Nanobody substitutions against a Bacillus core-binding domain protein

Target, a Bacillus core-binding (CB) domain-containing protein: MIDLEYILGKAKLDLKNDITFKDMAAEWLDVYSNTDRKKISTVRVRKHEIGHLNTFFGYRKLKDITKKKMYQDAITSLKVDKKLSENTISGIHGTARMIFKRALEQDLIFVDPSVGLLICQKIRKQSKKSKMKK

Starting binder, a nanobody: EVQLVESGGGLVQPGGSLRLSCVGSGRIFRTNVMGWYRQAPGQEPEFLARITPGDSIKYADSVKGRFTISRDLAKSTVYLQMDYLKPEDTAVYYCNAVSLSRGGDAWGQGTQVTVSS

Here is the predicted structure of the unmutated complex.
């Protein structure tokens, strides 16, 4: 007789150690796309954004993407190396935040590496505006 | 409730091949880790193989090179191709689905594989 609770516990432990960002993104996208009122065009945008993230993290184990510097370096590379617009990068970052939030909620990670990242041009513009008013 | 149904077991001679199938419902194969396990009488269950939503595959060392896991998302089926079977492969084989989220975990009832002369 199989002890199903033991096997399930062992299988989930192995998954937490082996799951990649690509795995988490695929699960997230499928759940997202089957949530009410998602338009196919919106799902396609999220999929393209995941494509960018996968070039940096796709084959990395999810547990190994815990340092904020690693995430920040990837976002910087989108701007400096890939020369993507601020709006495009903001969309990519938003999708990454949703994926990491889901991973955190499911206890697959303990630190969300995307939390607290501010896109520098937005911060600079707000800072200038605030100083001018004073 | 999601159910998994294994098939393809049977009696085979040493050196032979079998292909196990595991049929499930809906989108379970897109969002879950699908795996194969076996249990021989008096033994603890043994992990064999798993495939993830992102198509990452892992095998136990005991079956590497002889067993192949695959899936057909259109048919909601995961397969275990077993080649060069040995008497020690005799067991009940189970498929399972492990959710990345809470709930949605499922097991099949098992299919017997017997490797004997």
């Amino acid at each position: 007789m199989i002890d199903l609770e033991y096997i399930l516990g062992k299988a989930k432990l192995d998954l937490k150690n082996d799951i990649t960002f690509k795995d988490m993104a695929a699960e997230w996208l499928d759940v997202y796309s089957n949530t009410d009122r998602k338009k196919i065009s919106t799902v396609r945008v999220r999929k393209h954004e995941i494509g960018h993230l996968n070039t940096f993290f796709g084959y990395r184990k999810l547990k190994d993407i815990t340092k904020k510097k690693m995430y920040q370096d990837a976002i910087t590379s989108l701007k400096v190396d890939k020369k993507l617009s601020e709006n495009t990068i903001s969309g990519i970052h938003g999708t990454a935040r949703m994926i990491f939030k889901r991973a955190l909620e499911q206890d697959l990670i303990f630190v969300d590496p995307s939390v607290g990242l501010l896109i520098c041009q937005k911060i600079r513009k707000q800072s200038k505006k605030s100083k001018m008013k004073k | 409730e999601v159910q998994l149904v294994e098939s393809g077991g049977g009696l085979v001679q040493p050196g032979g091949s079998l292909r196990l199938s595991c049929v499930g419902s809906g989108r379970i194969f897109r969002t879950n880790v699908m795996g194969w396990y076996r249990q021989a009488p008096g033994q603890e269950p043994e992990f064999l193989a798993r495939i993830t939503p992102g198509d990452s595959i892992k095998y136990a060392d005991s079956v590497k090179g002889r067993f192949t896991i695959s899936r057909d998302l259109a048919k909601s089926t995961v397969y275990l191709q077993m080649d060069y079977l040995k008497p020690e492969d005799t067991a009940v084989y189970y498929c399972n689905a492990v959710s990345l989220s809470r709930g949605g975990d499922a097991w099949g009832q098992g299919t017997q594989v017997t490797v004997s002369s």

The site is mostly helical. Target Ile7, Leu8, Leu15 and Ile19 offer hydrophobic surface, while Asp18, Asp23, Glu27 and Asp30 supply negative charge. Numbering is sequential along each chain, without an antibody scheme. All structures and outcomes here are computed, and none is measured. Each round makes substitutions in the template, the best binder so far.

Round 1. Q: In CDR3, Val98 rests against target Lys12. Does valine 98 to phenylalanine favour or disfavour binding? A: It is predicted to disfavour binding, so the template stands. No reliable pose emerges; the ring may be too bulky to fit against the helix.

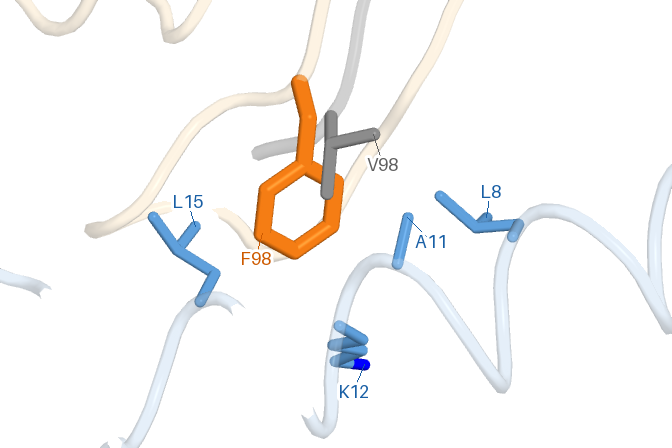
Valine 98 to phenylalanine near target Leu8, Ala11, Lys12 and Leu15, with the old side chain gray, the new one orange and target residues blue. Here and below, any dashes link polar atoms that lie close in one sampled model; only those that persist from model to model count as bonds in the text.

Round 2. Q: In CDR2, Ser56 grazes target Asp23. Is serine 56 to histidine good or bad for binding? A: Neither, by prediction, and it is not kept. Histidine only brushes target Asp18, Thr20 and Asp23, apparently too lightly to matter.

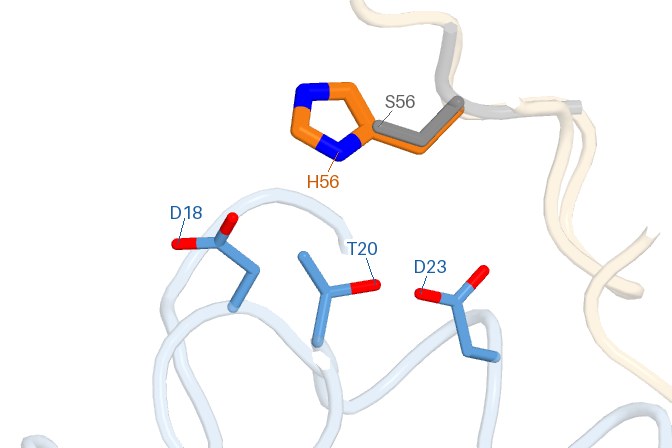
Serine 56 to histidine near target Asp18, Thr20 and Asp23.

Round 3. Q: Arg50 (CDR2) forms a salt bridge with target Asp18, and Leu100 (CDR3) contacts target Leu15, Ile19 and Glu27. What do arginine 50 to tyrosine and leucine 100 to alanine do to affinity? A: They reduce predicted affinity and are dropped. The pose becomes uncertain. Losing the charge, the hydrophobic bulk or both could be responsible.

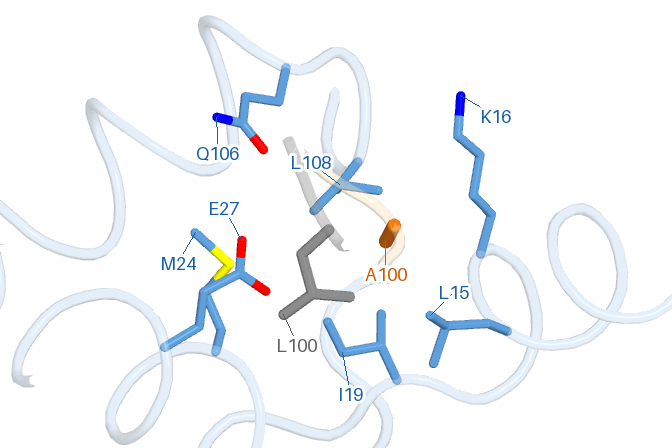
Leucine 100 to alanine near target Leu15, Ile19 and Glu27.

Round 4. Q: Thr52 (CDR2) hydrogen-bonds to target Asp23, while Asp105 (CDR3) touches target Leu8 and pairs with target Lys12. Do threonine 52 to arginine and aspartate 105 to alanine improve, impair or maintain binding? A: They are predicted to impair it and are discarded. No dependable pose remains. Arginine may crowd the site, and alanine cannot form the salt bridge, but these effects cannot be separated.

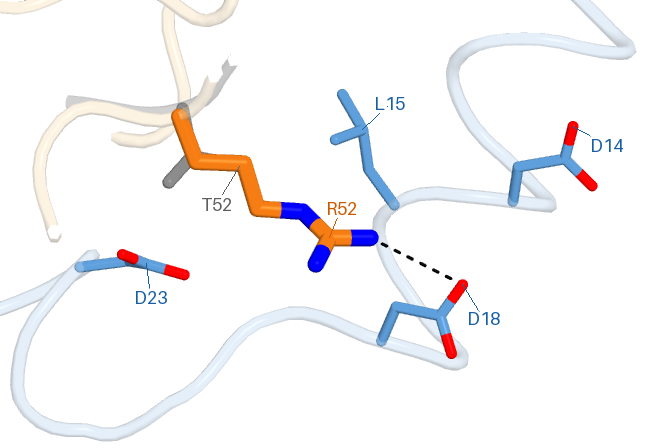
Threonine 52 to arginine near target Leu15, Asp18 and Asp23.

Round 5. Q: Arg30 (CDR1) leans on target Asp30, and Thr52 bonds to target Asp23. Do arginine 30 to histidine and threonine 52 to phenylalanine favour or disfavour binding? A: They favour predicted binding, and both enter the template. His30 makes only light contact, while Phe52 spreads over target Leu15, Asp18, Ile19 and Asp23. Binder Arg50 gains a salt bridge to target Asp14, and the Ser56 backbone bonds to target Asp23. Broader packing plausibly helps, though neither substitution is tested alone.

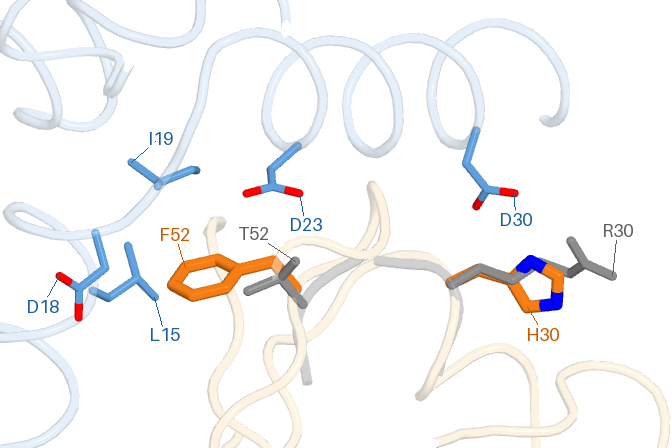
Threonine 52 to phenylalanine and arginine 30 to histidine, with target Leu15, Asp18, Ile19, Asp23 and Asp30.

Round 6. Q: In CDR3, Ser101 skims target Glu27, Arg102 and Gln106. Is serine 101 to tryptophan good or bad for binding? A: Bad, in the prediction, so serine stays. Tryptophan hydrogen-bonds to target Glu27 and lies against target Val31 and Arg102. These added contacts do not explain the decline.

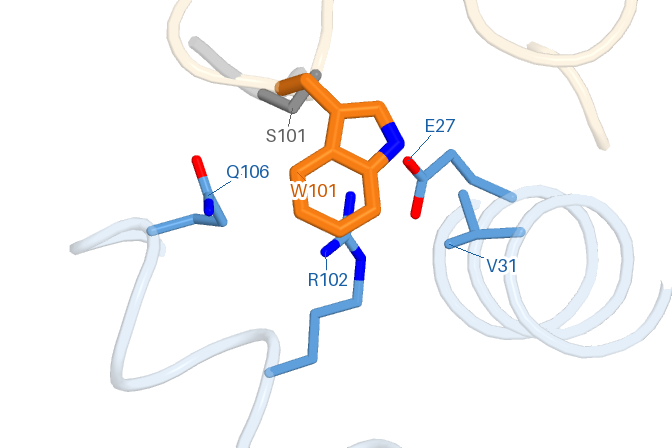
Serine 101 to tryptophan near target Glu27, Val31, Arg102 and Gln106.

Round 7. Q: Leu100 sits against target Leu15, Ile19 and Glu27. What does leucine 100 to tyrosine do to affinity? A: It lowers computed affinity and is not kept. The ring retains target Leu15 and Ile19 but trades Glu27 for Leu108, and binder Arg50 loses its bridge to target Asp14. The hydroxyl may suit this largely hydrophobic patch poorly.

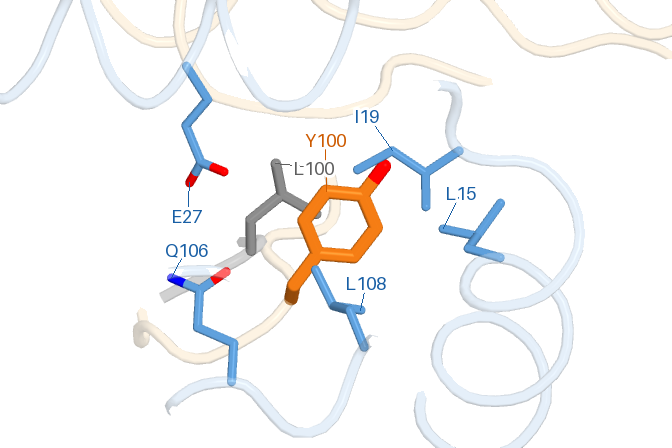
Leucine 100 to tyrosine near target Leu15, Ile19, Glu27 and Leu108.

Round 8. Q: Val98 contacts target Lys12 and Leu15; Ser101 skims target Glu27, Arg102 and Gln106. How does binding fare with valine 98 to alanine and serine 101 to glutamine? A: It is predicted to hold about level, and the template stands. Alanine hardly reaches target Leu15, while glutamine hydrogen-bonds to target Glu27. A loss and a gain may cancel, or both may be minor.

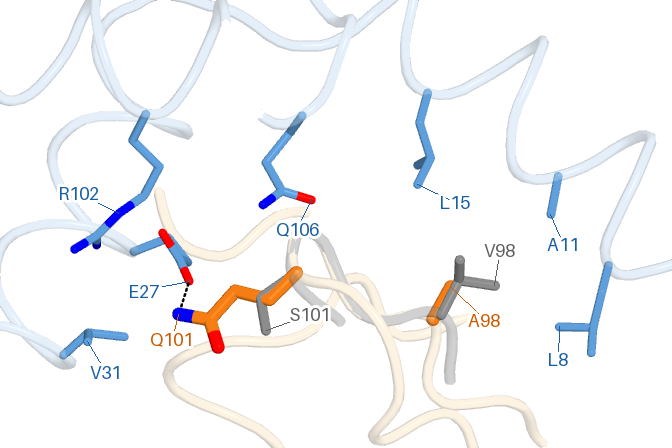
Serine 101 to glutamine and valine 98 to alanine, with target Leu15, Glu27 and Arg102.

Round 9. Q: Asp55 (CDR2) grazes target Asp23, and Ser101 keeps its light contacts. Do aspartate 55 to glutamate and serine 101 to threonine favour or disfavour binding? A: They disfavour modelled binding and are dropped. Glu55 still only grazes, while Thr101 hydrogen-bonds to target Glu27 and Gln106. However, binder Leu100 leaves target Leu15, and Ser56 loses its backbone bond to target Asp23. The shifted pose may cost more than the new bonds return.

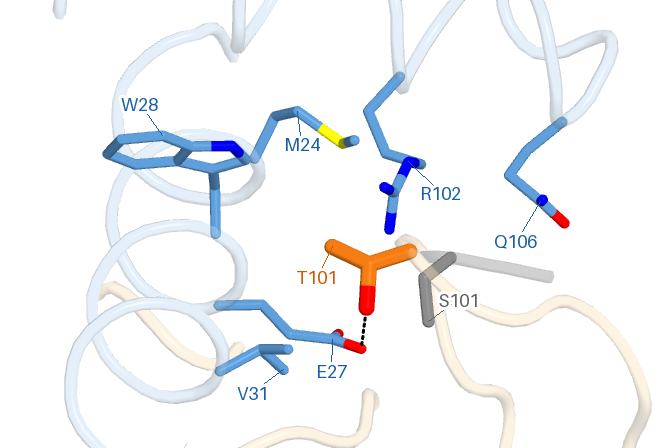
Serine 101 to threonine near target Glu27, Trp28, Arg102 and Gln106, with the old binder overlaid on the new pose.

Round 10. Q: In CDR1, Thr31 nestles against target Glu27 and Asp30. Is threonine 31 to phenylalanine good or bad for binding? A: Very bad, by prediction, so threonine stays. The model finds no convincing pose. A large nonpolar ring probably fits poorly against these acidic residues.

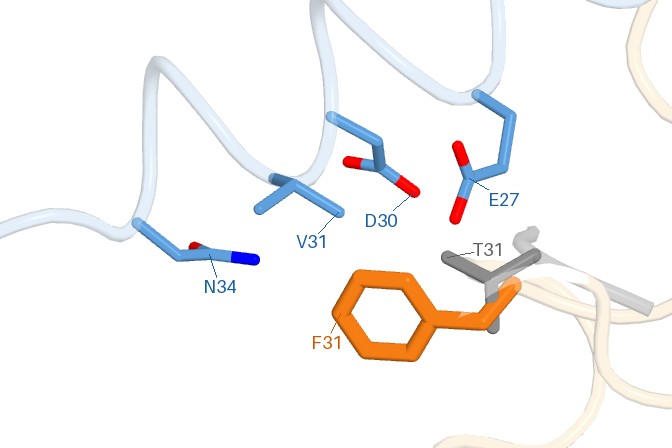
Threonine 31 to phenylalanine near target Glu27, Asp30, Val31 and Asn34.

Round 11. Q: Ser56 now bonds to target Asp23 through both backbone and side chain. What does serine 56 to tyrosine do to affinity? A: It reduces predicted affinity and is discarded. Tyrosine merely rests on target Asp23, and binder Gly54 also loses its backbone bond there. These losses probably matter; histidine was tolerated before the Ser56 bonds had formed.

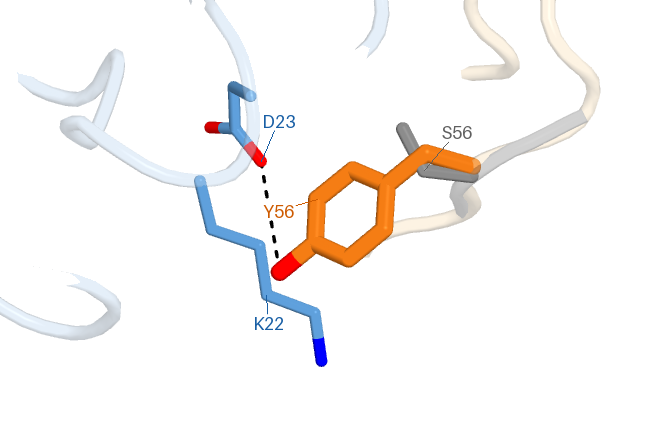
Serine 56 to tyrosine near target Lys22 and Asp23, with the old binder overlaid on the new pose.

Round 12. Q: Leu100 contacts target Leu15, Ile19 and Glu27. Does leucine 100 to phenylalanine improve, impair or maintain binding? A: It is expected to maintain it, and leucine stays. The ring keeps those partners and adds target Met24, although binder Pro53 leaves target Glu27. This suggests that tyrosine's difficulty is its hydroxyl rather than its ring.

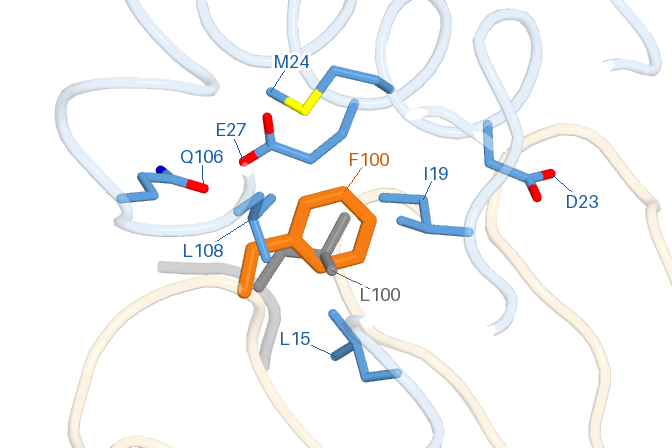
Leucine 100 to phenylalanine near target Leu15, Ile19, Met24 and Glu27.

Round 13. Q: The binder's Arg102, in CDR3, has no lasting target contact. Does arginine 102 to glycine favour or disfavour binding? A: It favours predicted binding and joins the template. Glycine only brushes target Gln106, so contacts do not explain the gain. The loop may settle more easily.

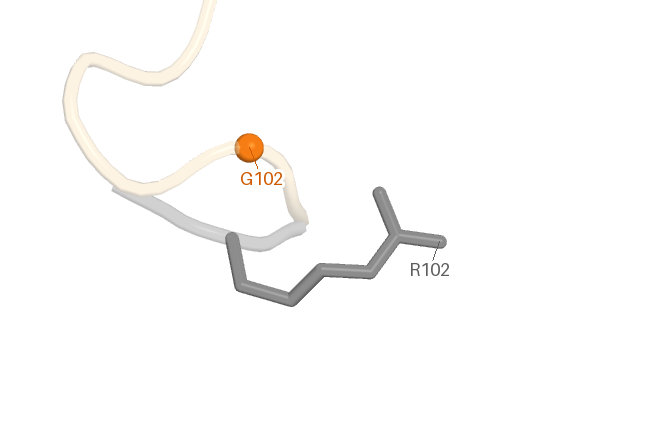
Arginine 102 to glycine, with no target residue close enough to draw.

Round 14. Q: Leu100 still covers target Leu15, Ile19 and Glu27. Is leucine 100 to glycine good or bad for binding? A: Very bad, as modelled, and it is dropped. Glycine scarcely reaches target Leu15 and Gln106, and binder Val98 also slips off Leu15. Removing the side chain probably leaves the hydrophobic patch uncovered and loosens the loop.

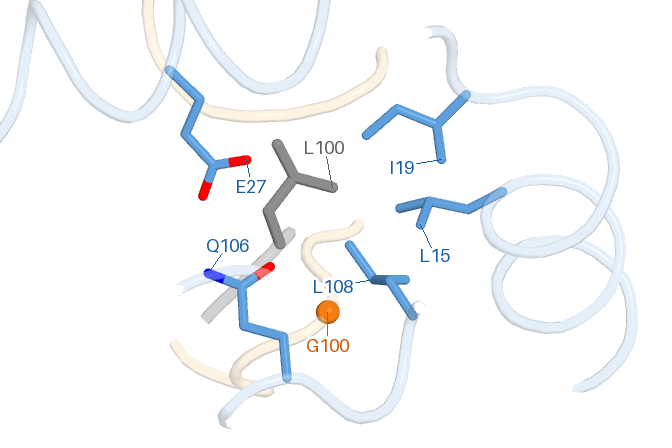
Leucine 100 to glycine near target Leu15, Ile19, Glu27 and Gln106.

Round 15. Q: In CDR2, Lys58 lies against target Asp18. What does lysine 58 to asparagine do to affinity? A: It leaves predicted affinity about the same and is not adopted in this round. Asparagine keeps the contact, so a positive charge seems dispensable here.

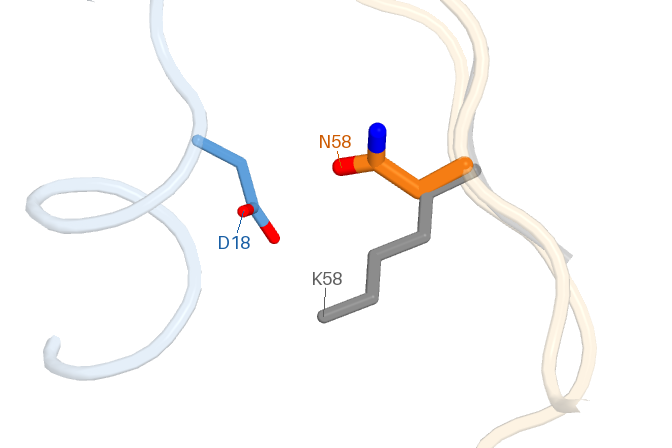
Lysine 58 to asparagine beside target Asp18.

Round 16. Q: In CDR3, Asn96 just reaches target Ala11. Does asparagine 96 to isoleucine improve, impair or maintain binding? A: It is predicted to improve it and enters the template. Isoleucine packs against target Ile7 and Leu8, likely suiting this nonpolar helix face better than an amide does.

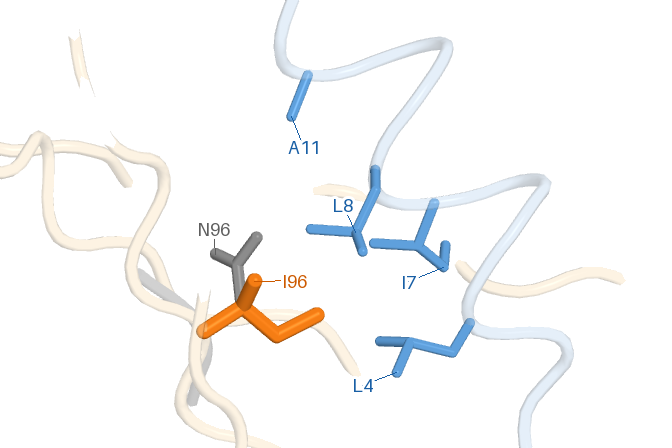
Asparagine 96 to isoleucine near target Leu4, Ile7, Leu8 and Ala11.

Round 17. Q: Lys58 now forms a salt bridge with target Asp18, and Leu100 contacts target Leu15, Ile19 and Glu27. Do lysine 58 to asparagine and leucine 100 to proline favour or disfavour binding? A: They favour computed binding, and both are kept. Asn58 touches target Asp18 without the bridge, Pro100 retains leucine's partners, and binder Val98 gains target Ala11. Proline may stiffen the loop while covering the patch. Asparagine alone was neutral, which points toward proline, but that was on an earlier template.

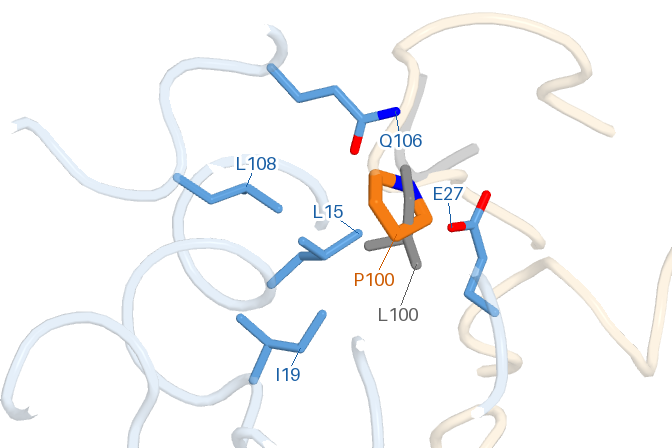
Leucine 100 to proline near target Leu15, Ile19 and Glu27.

Round 18. Q: Phe52 spans target Leu15, Asp18, Ile19 and Asp23. Is phenylalanine 52 to proline good or bad for binding? A: Bad, by prediction, so phenylalanine stays. Proline keeps only target Asp23, and binder Asn58 loses target Asp18. The smaller ring apparently cannot reach the hydrophobic pair.

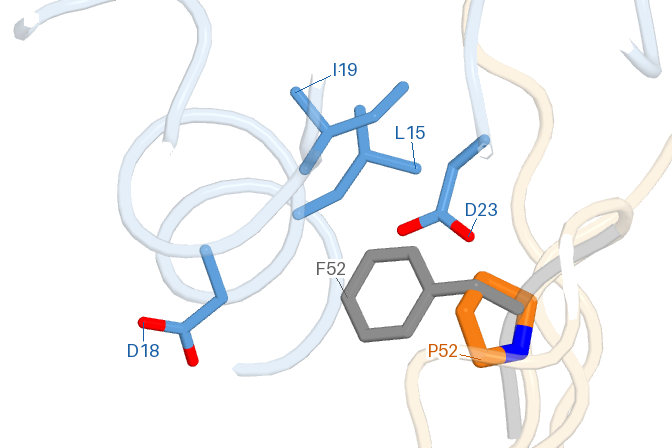
Phenylalanine 52 to proline near target Leu15, Asp18, Ile19 and Asp23.

The best design is the template from round 17, carrying His30, Phe52, Asn58, Ile96, Pro100 and Gly102. It is predicted to bind far better than the start, with a confidently modelled interface.

Final binder: EVQLVESGGGLVQPGGSLRLSCVGSGRIFHTNVMGWYRQAPGQEPEFLARIFPGDSINYADSVKGRFTISRDLAKSTVYLQMDYLKPEDTAVYYCIAVSPSGGGDAWGQGTQVTVSS

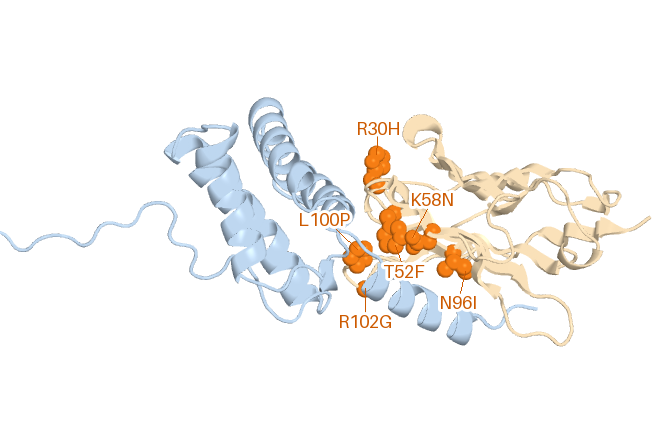
The final complex, with the target pale blue, the binder pale orange and side chains that differ from the start as orange spheres.

What does this target want? The predictions favour nonpolar cover over target Leu15 and Ile19, from phenylalanine at binder position 52 and proline at 100, where leucine or phenylalanine also serves. They favour isoleucine at 96 against target Ile7, beside a compact residue at 98. Framework Tyr37, Pro45, Tyr94 and Trp107 extend the packing along the target's N-terminal region.

Around this core, the favoured binder keeps Thr31 against target Glu27 and Asp30, uses Gly54 and Ser56 to hydrogen-bond to target Asp23, and has glycine at 102. It also retains salt bridges from Arg50 to target Asp14 and Asp18, Asp105 to target Lys12, and Arg27 to target Asp30, though none is tested alone.

The predictions argue against phenylalanine at 31 or 98, tyrosine at 56 or 100, tryptophan at 101, proline at 52 and glycine at 100. They also favour keeping the hydrophobic packing intact over trading it for extra hydrogen bonds around position 101.